The binder, a nanobody (VHH), covers a surface of β-strands and their adjoining loops on a KTSC domain-containing protein from Pseudomonadota. This surface mixes nonpolar side chains with two histidines, several acidic residues and a short basic stretch near the C-terminus.

Target sequence: MEMNYVDSKSVDQIGYDEETSECHVIFKKSGHYVYSEVIPDVWEQFQNADSKGIFVNEEFKKKAYPCRKL

Starting binder: DVQLVESGGGLVQPGGSLRLSCAASGFISGIAIMGWFRQAPGKEREFIGSIVVRSGTTFYAVSEKGRFTISRDNSKNTLYLQMNSLRPEDTAVYYCAAVVKRRGIATNYWGQGTLVTVSS

Folding the sequences together gives this model.
């Protein structure tokens, strides 16, 4: 499972599980979110996004990826 | 249903260490993620870190990097939080939480909390 700490106002850490196609996002205040059905190309775009917070809103939330949170 | 019971809280001096435990019981086979939160008086609940049960992978809030360690004993279904170099600002109620998946539906469970006081 690949993990990165990020320099973002809202996001602390991101990760990706290739076996389950799940993208993990750790928000500074909101906690641990998991987005499902994230293909590797989308994960690569997320890693390279200028704003991780905007990417979450525009890709994962607006496109209604299946989500669970801790 | 899942029950979470925290223990190990108490009074500790600044610079000290403390290990918190969270025992899980009930429908434990459905637990996908476990984690620790804390809430100091007058403040919002704060994420500390979490562990993905299947892989053992841990995630931490950046503010807690290096001082706190999360681990889990699969045989005992127990989550741990090792806290080192404690400071008065770590004084809070510490909560264990779990995400349980059942038939594709995710439900969150919380423990009652355990109080940690860091004071000389």
């Amino acid at each position: 499972m690949e993990m990165n700490y990020v320099d973002s106002k809202s996001v602390d850490q991101i990760g990706y599980d290739e076996e389950t196609s799940e993208c993990h996002v750790i928000f500074k205040k909101s906690g641990h979110y998991v987005y499902s059905e994230v293909i590797p190309d989308v994960w690569e775009q997320f890693q390279n996004a200028d704003s991780k917070g905007i990417f979450v809103n525009e890709e994962f939330k607006k496109k209604a990826y299946p989500c669970r949170k801790l | 249903d899942v029950q979470l019971v925290e223990s190990g809280g108490g009074l500790v001096q600044p610079g000290g260490s403390l290990r918190l435990s969270c025992a899980a019981s009930g429908f434990i086979s459905g637990i996908a993620i476990m984690g620790w939160f804390r809430q100091a008086p007058g403040k919002e609940r704060e994420f500390i870190g979490s562990i993905v049960v299947r892989s053992g992978t841990t995630f931490y809030a950046v503010s807690e990097k290096g001082r706190f360690t999360i681990s889990r004993d699969n045989s005992k279904n127990t989550l741990y939080l090792q806290m080192n170099s404690l400071r008065p600002e770590d004084t809070a109620v510490y909560y264990c939480a779990a995400v349980v998946k059942r038939r594709g539906i995710a439900t969150n469970y919380w423990g009652q909390g355990t109080l940690v006081t860091v004071s000389s």

All structures and effects on binding described here are computed, not measured. Residues are numbered sequentially along each chain, without an antibody numbering scheme.

## Mutant 1: N108T

With N108T in CDR3, predicted binding is about the same as for the starting design, which is retained. Both asparagine and threonine hydrogen-bond to the backbone of target K69, so either small polar residue seems to serve. Binder V99 also gains a contact with target R68, to no evident benefit.

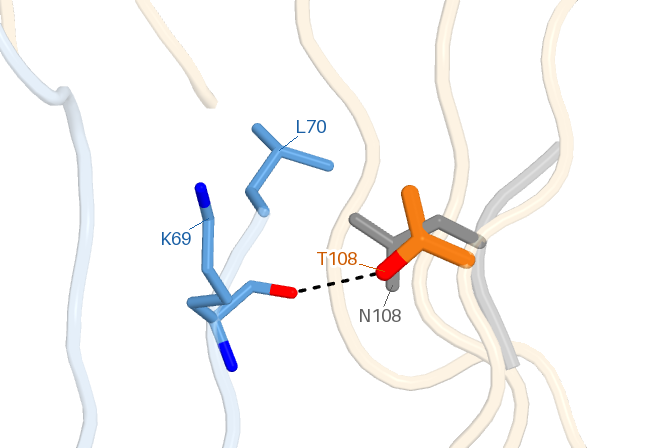
N108T beside target K69 and L70, with the old side chain in gray, the new one in orange and target residues in blue. In every panel, a dashed line is a polar contact in that particular model; only those that persist from model to model count as bonds in the text.

## Mutant 2: I33H

I33H, in CDR1, makes a poorer predicted binder. The isoleucine rests against target H32 and L70, whereas the mutant cannot be placed reliably on the target. A polar ring probably suits this spot less well than a branched hydrocarbon.

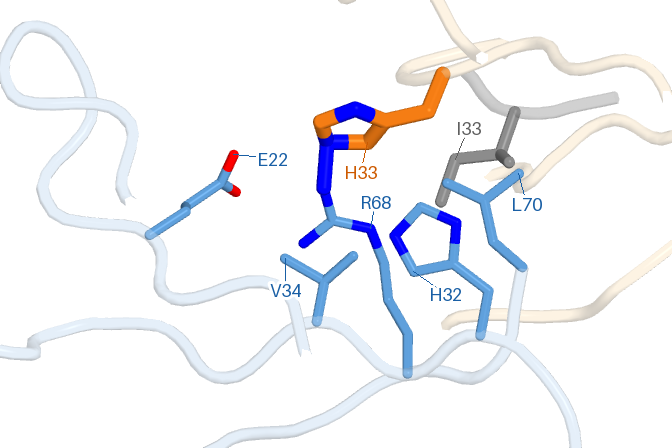
I33H with target E22, H32, V34, R68 and L70.

## Mutant 3: R54S

The CDR2 mutant R54S is predicted to bind more weakly. Arginine forms salt bridges with target D17 and E19. The mutant's position is uncertain, but a short, neutral serine could not replace those charge pairs.

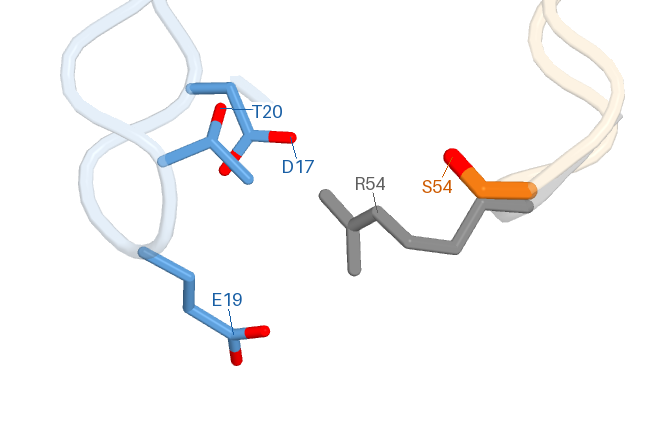
R54S near target D17, E19 and T20.

## Mutant 4: V52N

V52N, also in CDR2, leaves the design less likely to bind, by the model. Valine only grazes target H24 and H32, and the mutant has no dependable bound structure, so the contacts explain little. Partly burying a polar amide may be the cost.

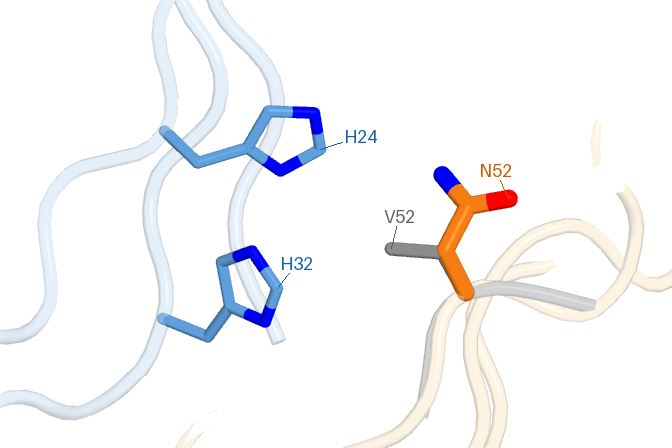
V52N, laid onto the earlier design's pose, with target H24 and H32.

## Mutant 5: S50A

S50A in CDR2 weakens predicted binding. Serine lies against target H32 and hydrogen-bonds to it. Alanine lacks the hydroxyl for that bond, which may be why the model finds no convincing arrangement for this mutant.

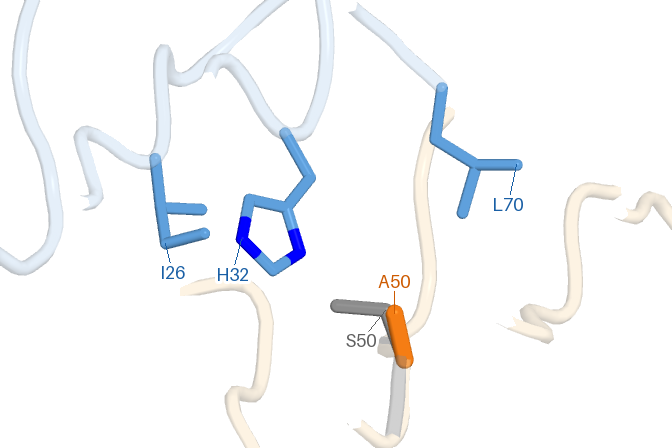
S50A, overlaid on the earlier design's pose, with target I26, H32 and L70.

## Mutant 6: S55N

The CDR2 mutation S55N gives a better predicted binder, which replaces the start as the best design so far. Serine just brushes target M1, while asparagine lightly touches both M1 and D17. Its longer polar side chain may suit this acidic edge, though such faint contacts hardly account for the gain.

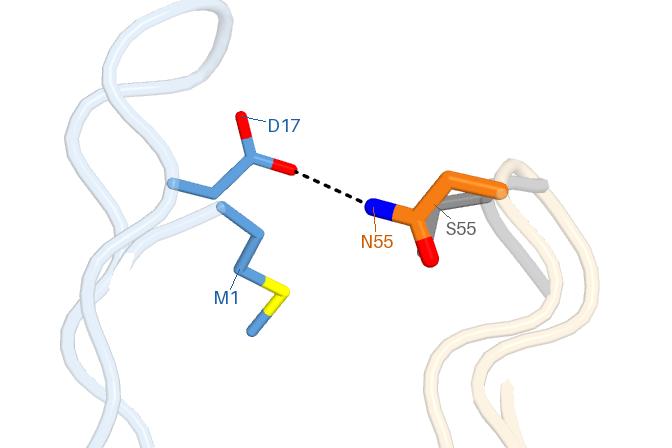
S55N beside target M1 and D17.

## Mutant 7: R54N

Adding R54N to the S55N design makes it far less likely to bind, by the model. No trustworthy complex emerges. Asparagine can donate hydrogen bonds, but like serine it lacks the charge and reach with which arginine engages target D17 and E19.

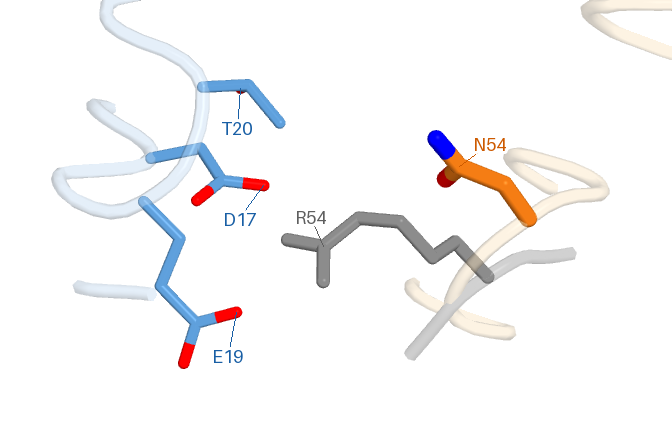
R54N with target D17, E19 and T20.

## Mutant 8: F59A

With F59A in CDR2, the design is predicted to bind much more weakly. The phenyl ring spreads across target M1, M3, Q13, H24, I26 and H32. The mutant's placement is unresolved, but a lone methyl group would presumably leave most of this patch uncovered.

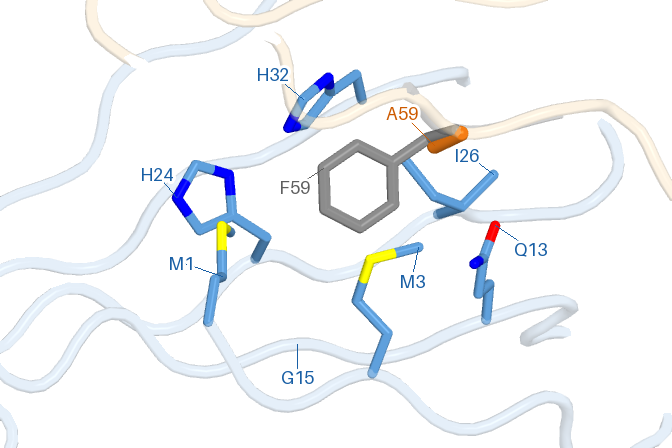
F59A, laid onto the earlier design's pose, among target M1, M3, Q13, H24, I26 and H32.

## Mutant 9: R54K

R54K is a far poorer predicted binder than the best design so far. Lysine keeps the positive charge, yet the model cannot settle on how the mutant sits. Bridging target D17 and E19 together probably depends on arginine's broad guanidinium group, which can hydrogen-bond to two carboxylates across a wider span.

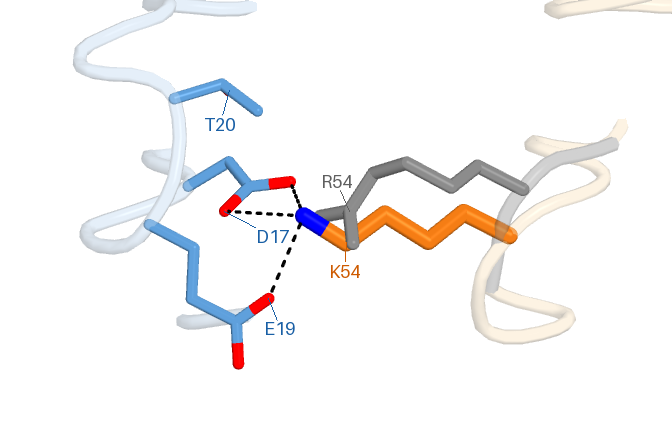
R54K near target D17, E19 and T20.

## Mutant 10: A32E

The CDR1 mutant A32E is predicted to bind more tightly, and the mutation is carried forward with S55N. Alanine has no consistent target contact, while glutamate forms a salt bridge with target R68, the likely source of the gain. Nearby, binder A97 now touches target L70, and binder V99 meets R68 as binder K101 stops resting against it.

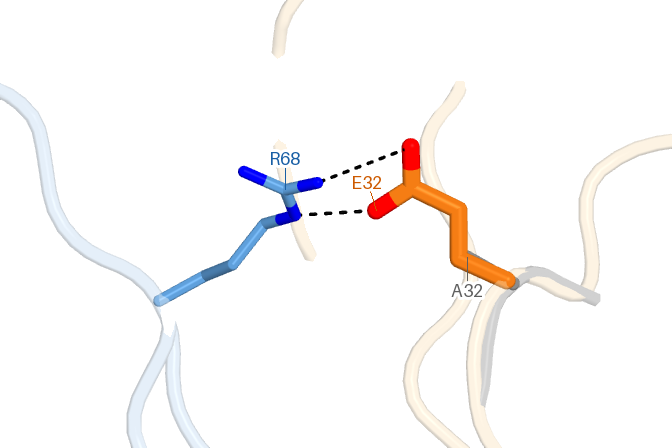
A32E beside target R68.

## Mutant 11: I33Y and F59N

Together, I33Y and F59N make binding much less likely, by the model. The old side chains both touch target H32, with I33 also reaching target L70 and F59 covering the patch around target M3 and I26. The new ones cannot be located with confidence. Tyrosine may be too bulky and asparagine too polar, but their effects cannot be separated.

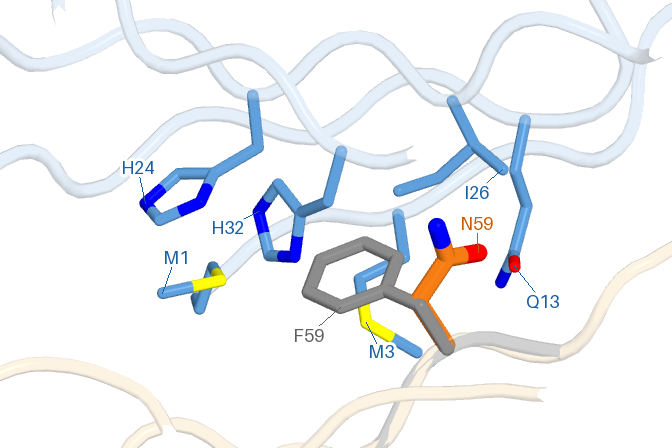
F59N, overlaid on the earlier design's pose, with target M1, M3, Q13, H24, I26 and H32.

## Mutant 12: F59V and K101M

Pairing F59V in CDR2 with K101M in CDR3 yields a far better predicted binder, and both mutations are kept. Lysine holds a positive charge close to target R68. Methionine instead lies against that arginine, presumably relieving the repulsion.

Valine retains only target M3 and I26 from the ring's wide footprint, but has a branched nonpolar surface that alanine lacks. CDR2 gains contacts elsewhere: V52 meets target H24, R54 meets target T20, and N55 hydrogen-bonds to target D17. In exchange, binder F47 leaves target I26, binder T57 leaves target M3, and binder V62 loses its backbone hydrogen bond to target D12. The smaller side chain may let the loop settle differently, though neither mutation can be credited alone.

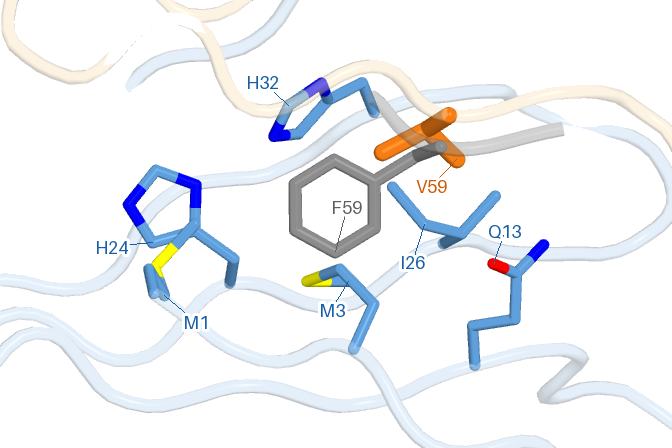
F59V among target M1, M3, Q13, H24, I26 and H32.

## Mutant 13: V99E

V99E, in CDR3, is predicted to bind more weakly than the best design so far. Valine touches target R68 and L70, whereas glutamate adds a salt bridge to R68 and gives up L70. With binder E32 already paired to that arginine, a second acid probably cannot repay the lost nonpolar contact.

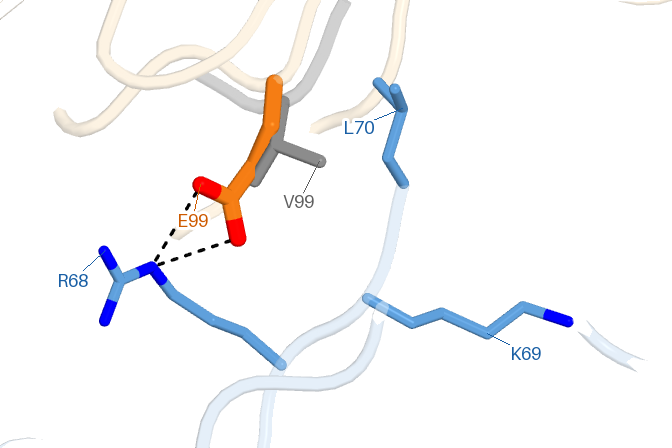
V99E with target R68, K69 and L70.

## Mutant 14: S50G

S50G produces a much poorer predicted binder. Glycine loses the hydrogen bond to target H32, and framework residue F47 of the binder also parts from that histidine. Taken with S50A, this suggests that the hydroxyl matters, and glycine's flexibility may add to the cost.

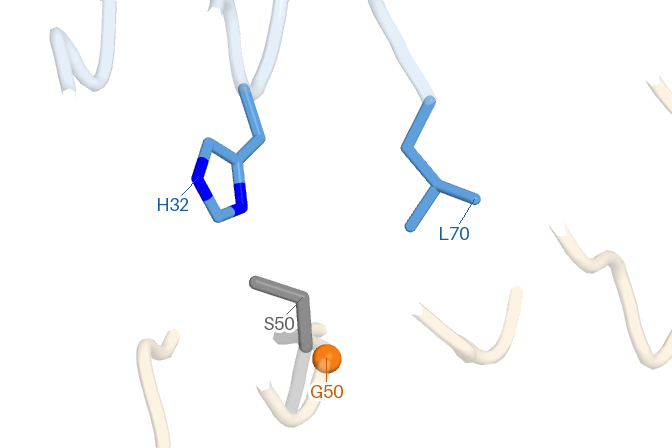
S50G beside target H32 and L70.

## Mutant 15: G35A and N55Y

With G35A in CDR1 and N55Y in CDR2, the design is far less likely to bind, by the model. Binder position 35 only skims target L70 either way. Tyrosine keeps a hydrogen bond to target D17 and leans on both it and target M1. However, binder R54 loses its D17 salt bridge and its contact with target T20, and binder T57 no longer rests on M1. The ring may crowd its neighbors, although G35A could also contribute.

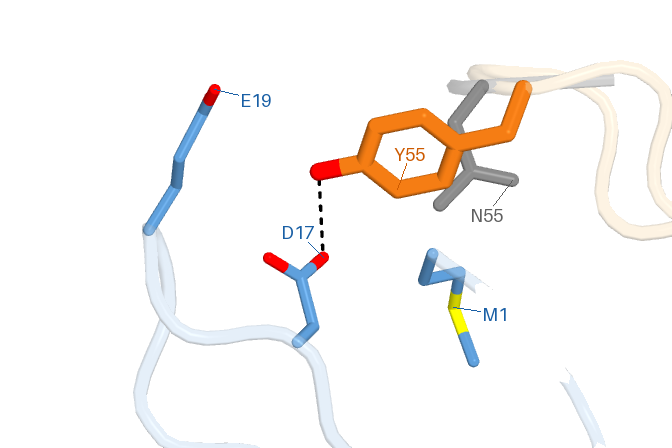
N55Y near target M1, D17 and E19.

## Mutant 16: E32D and V59F

Predicted binding is weaker when E32D is combined with V59F. Aspartate preserves the salt bridge to target R68 and avoids glutamate's closeness to the like-charged target E22. Phenylalanine recovers its broad footprint, and the contacts that binder F47, T57 and V62 lose in mutant 12 return. Meanwhile, binder V52 leaves target H24, binder R54 leaves target T20, and T57 loses a hydrogen bond to the backbone of target M1. This trade may be unfavorable, but the shorter acid could share the blame.

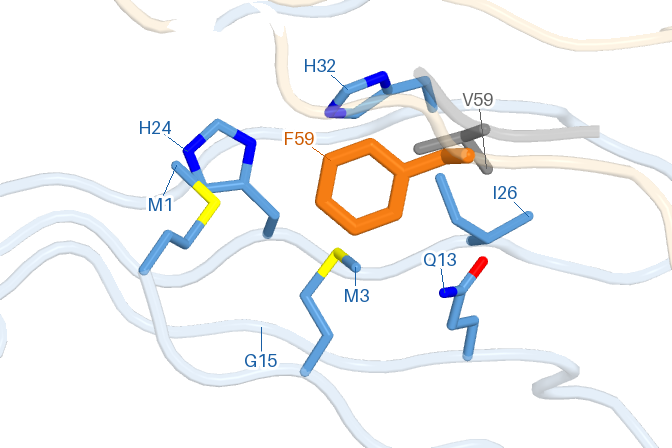
V59F with target M1, M3, Q13, H24, I26 and H32.

## Mutant 17: A98V

A98V in CDR3 leaves predicted binding essentially unchanged and is not kept. Either residue makes only glancing contact with target L70. Binder V99 loses its own L70 contact at no clear cost, so that loss alone may not explain the result for V99E.

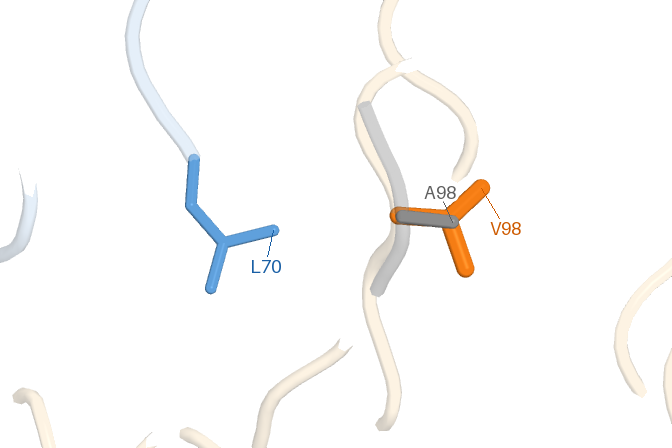
A98V beside target L70.

## Mutant 18: N55S and V59F

Restoring two starting residues through N55S and V59F gives a far poorer predicted binder. Serine loses the hydrogen bond to target D17 and merely brushes target M1. Phenylalanine regains its wide patch, but as in mutant 16, other CDR2 residues lose contacts with target H24, T20 and the M1 backbone. Since binder M101 is still present, the N55 and V59 pair appears to matter in its own right.

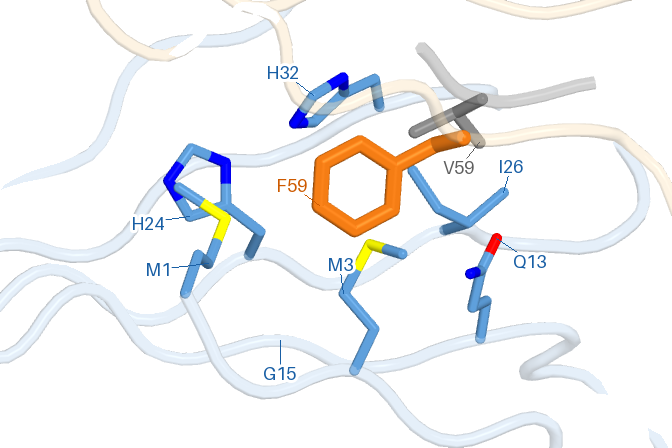
V59F amid target M1, M3, Q13, H24, I26 and H32.

## The best design and what the target wants

Mutant 12, carrying A32E, S55N, F59V and K101M, is the best overall. It is predicted to bind far more tightly than the start, and its interface is modelled with confidence.

Final binder: DVQLVESGGGLVQPGGSLRLSCAASGFISGIEIMGWFRQAPGKEREFIGSIVVRNGTTVYAVSEKGRFTISRDNSKNTLYLQMNSLRPEDTAVYYCAAVVMRRGIATNYWGQGTLVTVSS

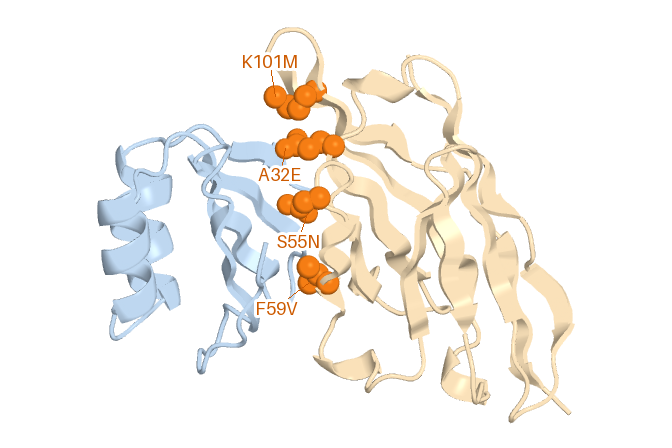
The whole final complex, with the target in pale blue, the binder in pale orange and side chains that differ from the start as orange spheres.

At the target's acidic edge, the predictions favor arginine at binder position 54, bridging target D17 and E19, with asparagine at 55 adding a hydrogen bond. Over the strands, they favor binder S50 bonded to target H32, and branched nonpolar side chains: I33 on target H32 and L70, V52 on target H24, and V59 (tested only alongside M101) on target M3 and I26. Around target R68, they favor one acid, at binder position 32, with nonpolar residues at 99 and 101. Binder position 108 accepts asparagine or threonine.

The predictions argue against replacing binder R54, even with lysine, removing the hydroxyl at 50, placing polar residues at 33 or 52, shrinking 59 to alanine, or adding a second acid at 99. Aromatic rings at 55 and 59 also call for caution: in the combinations tried, they touch more of the target while their CDR2 neighbors give up contacts.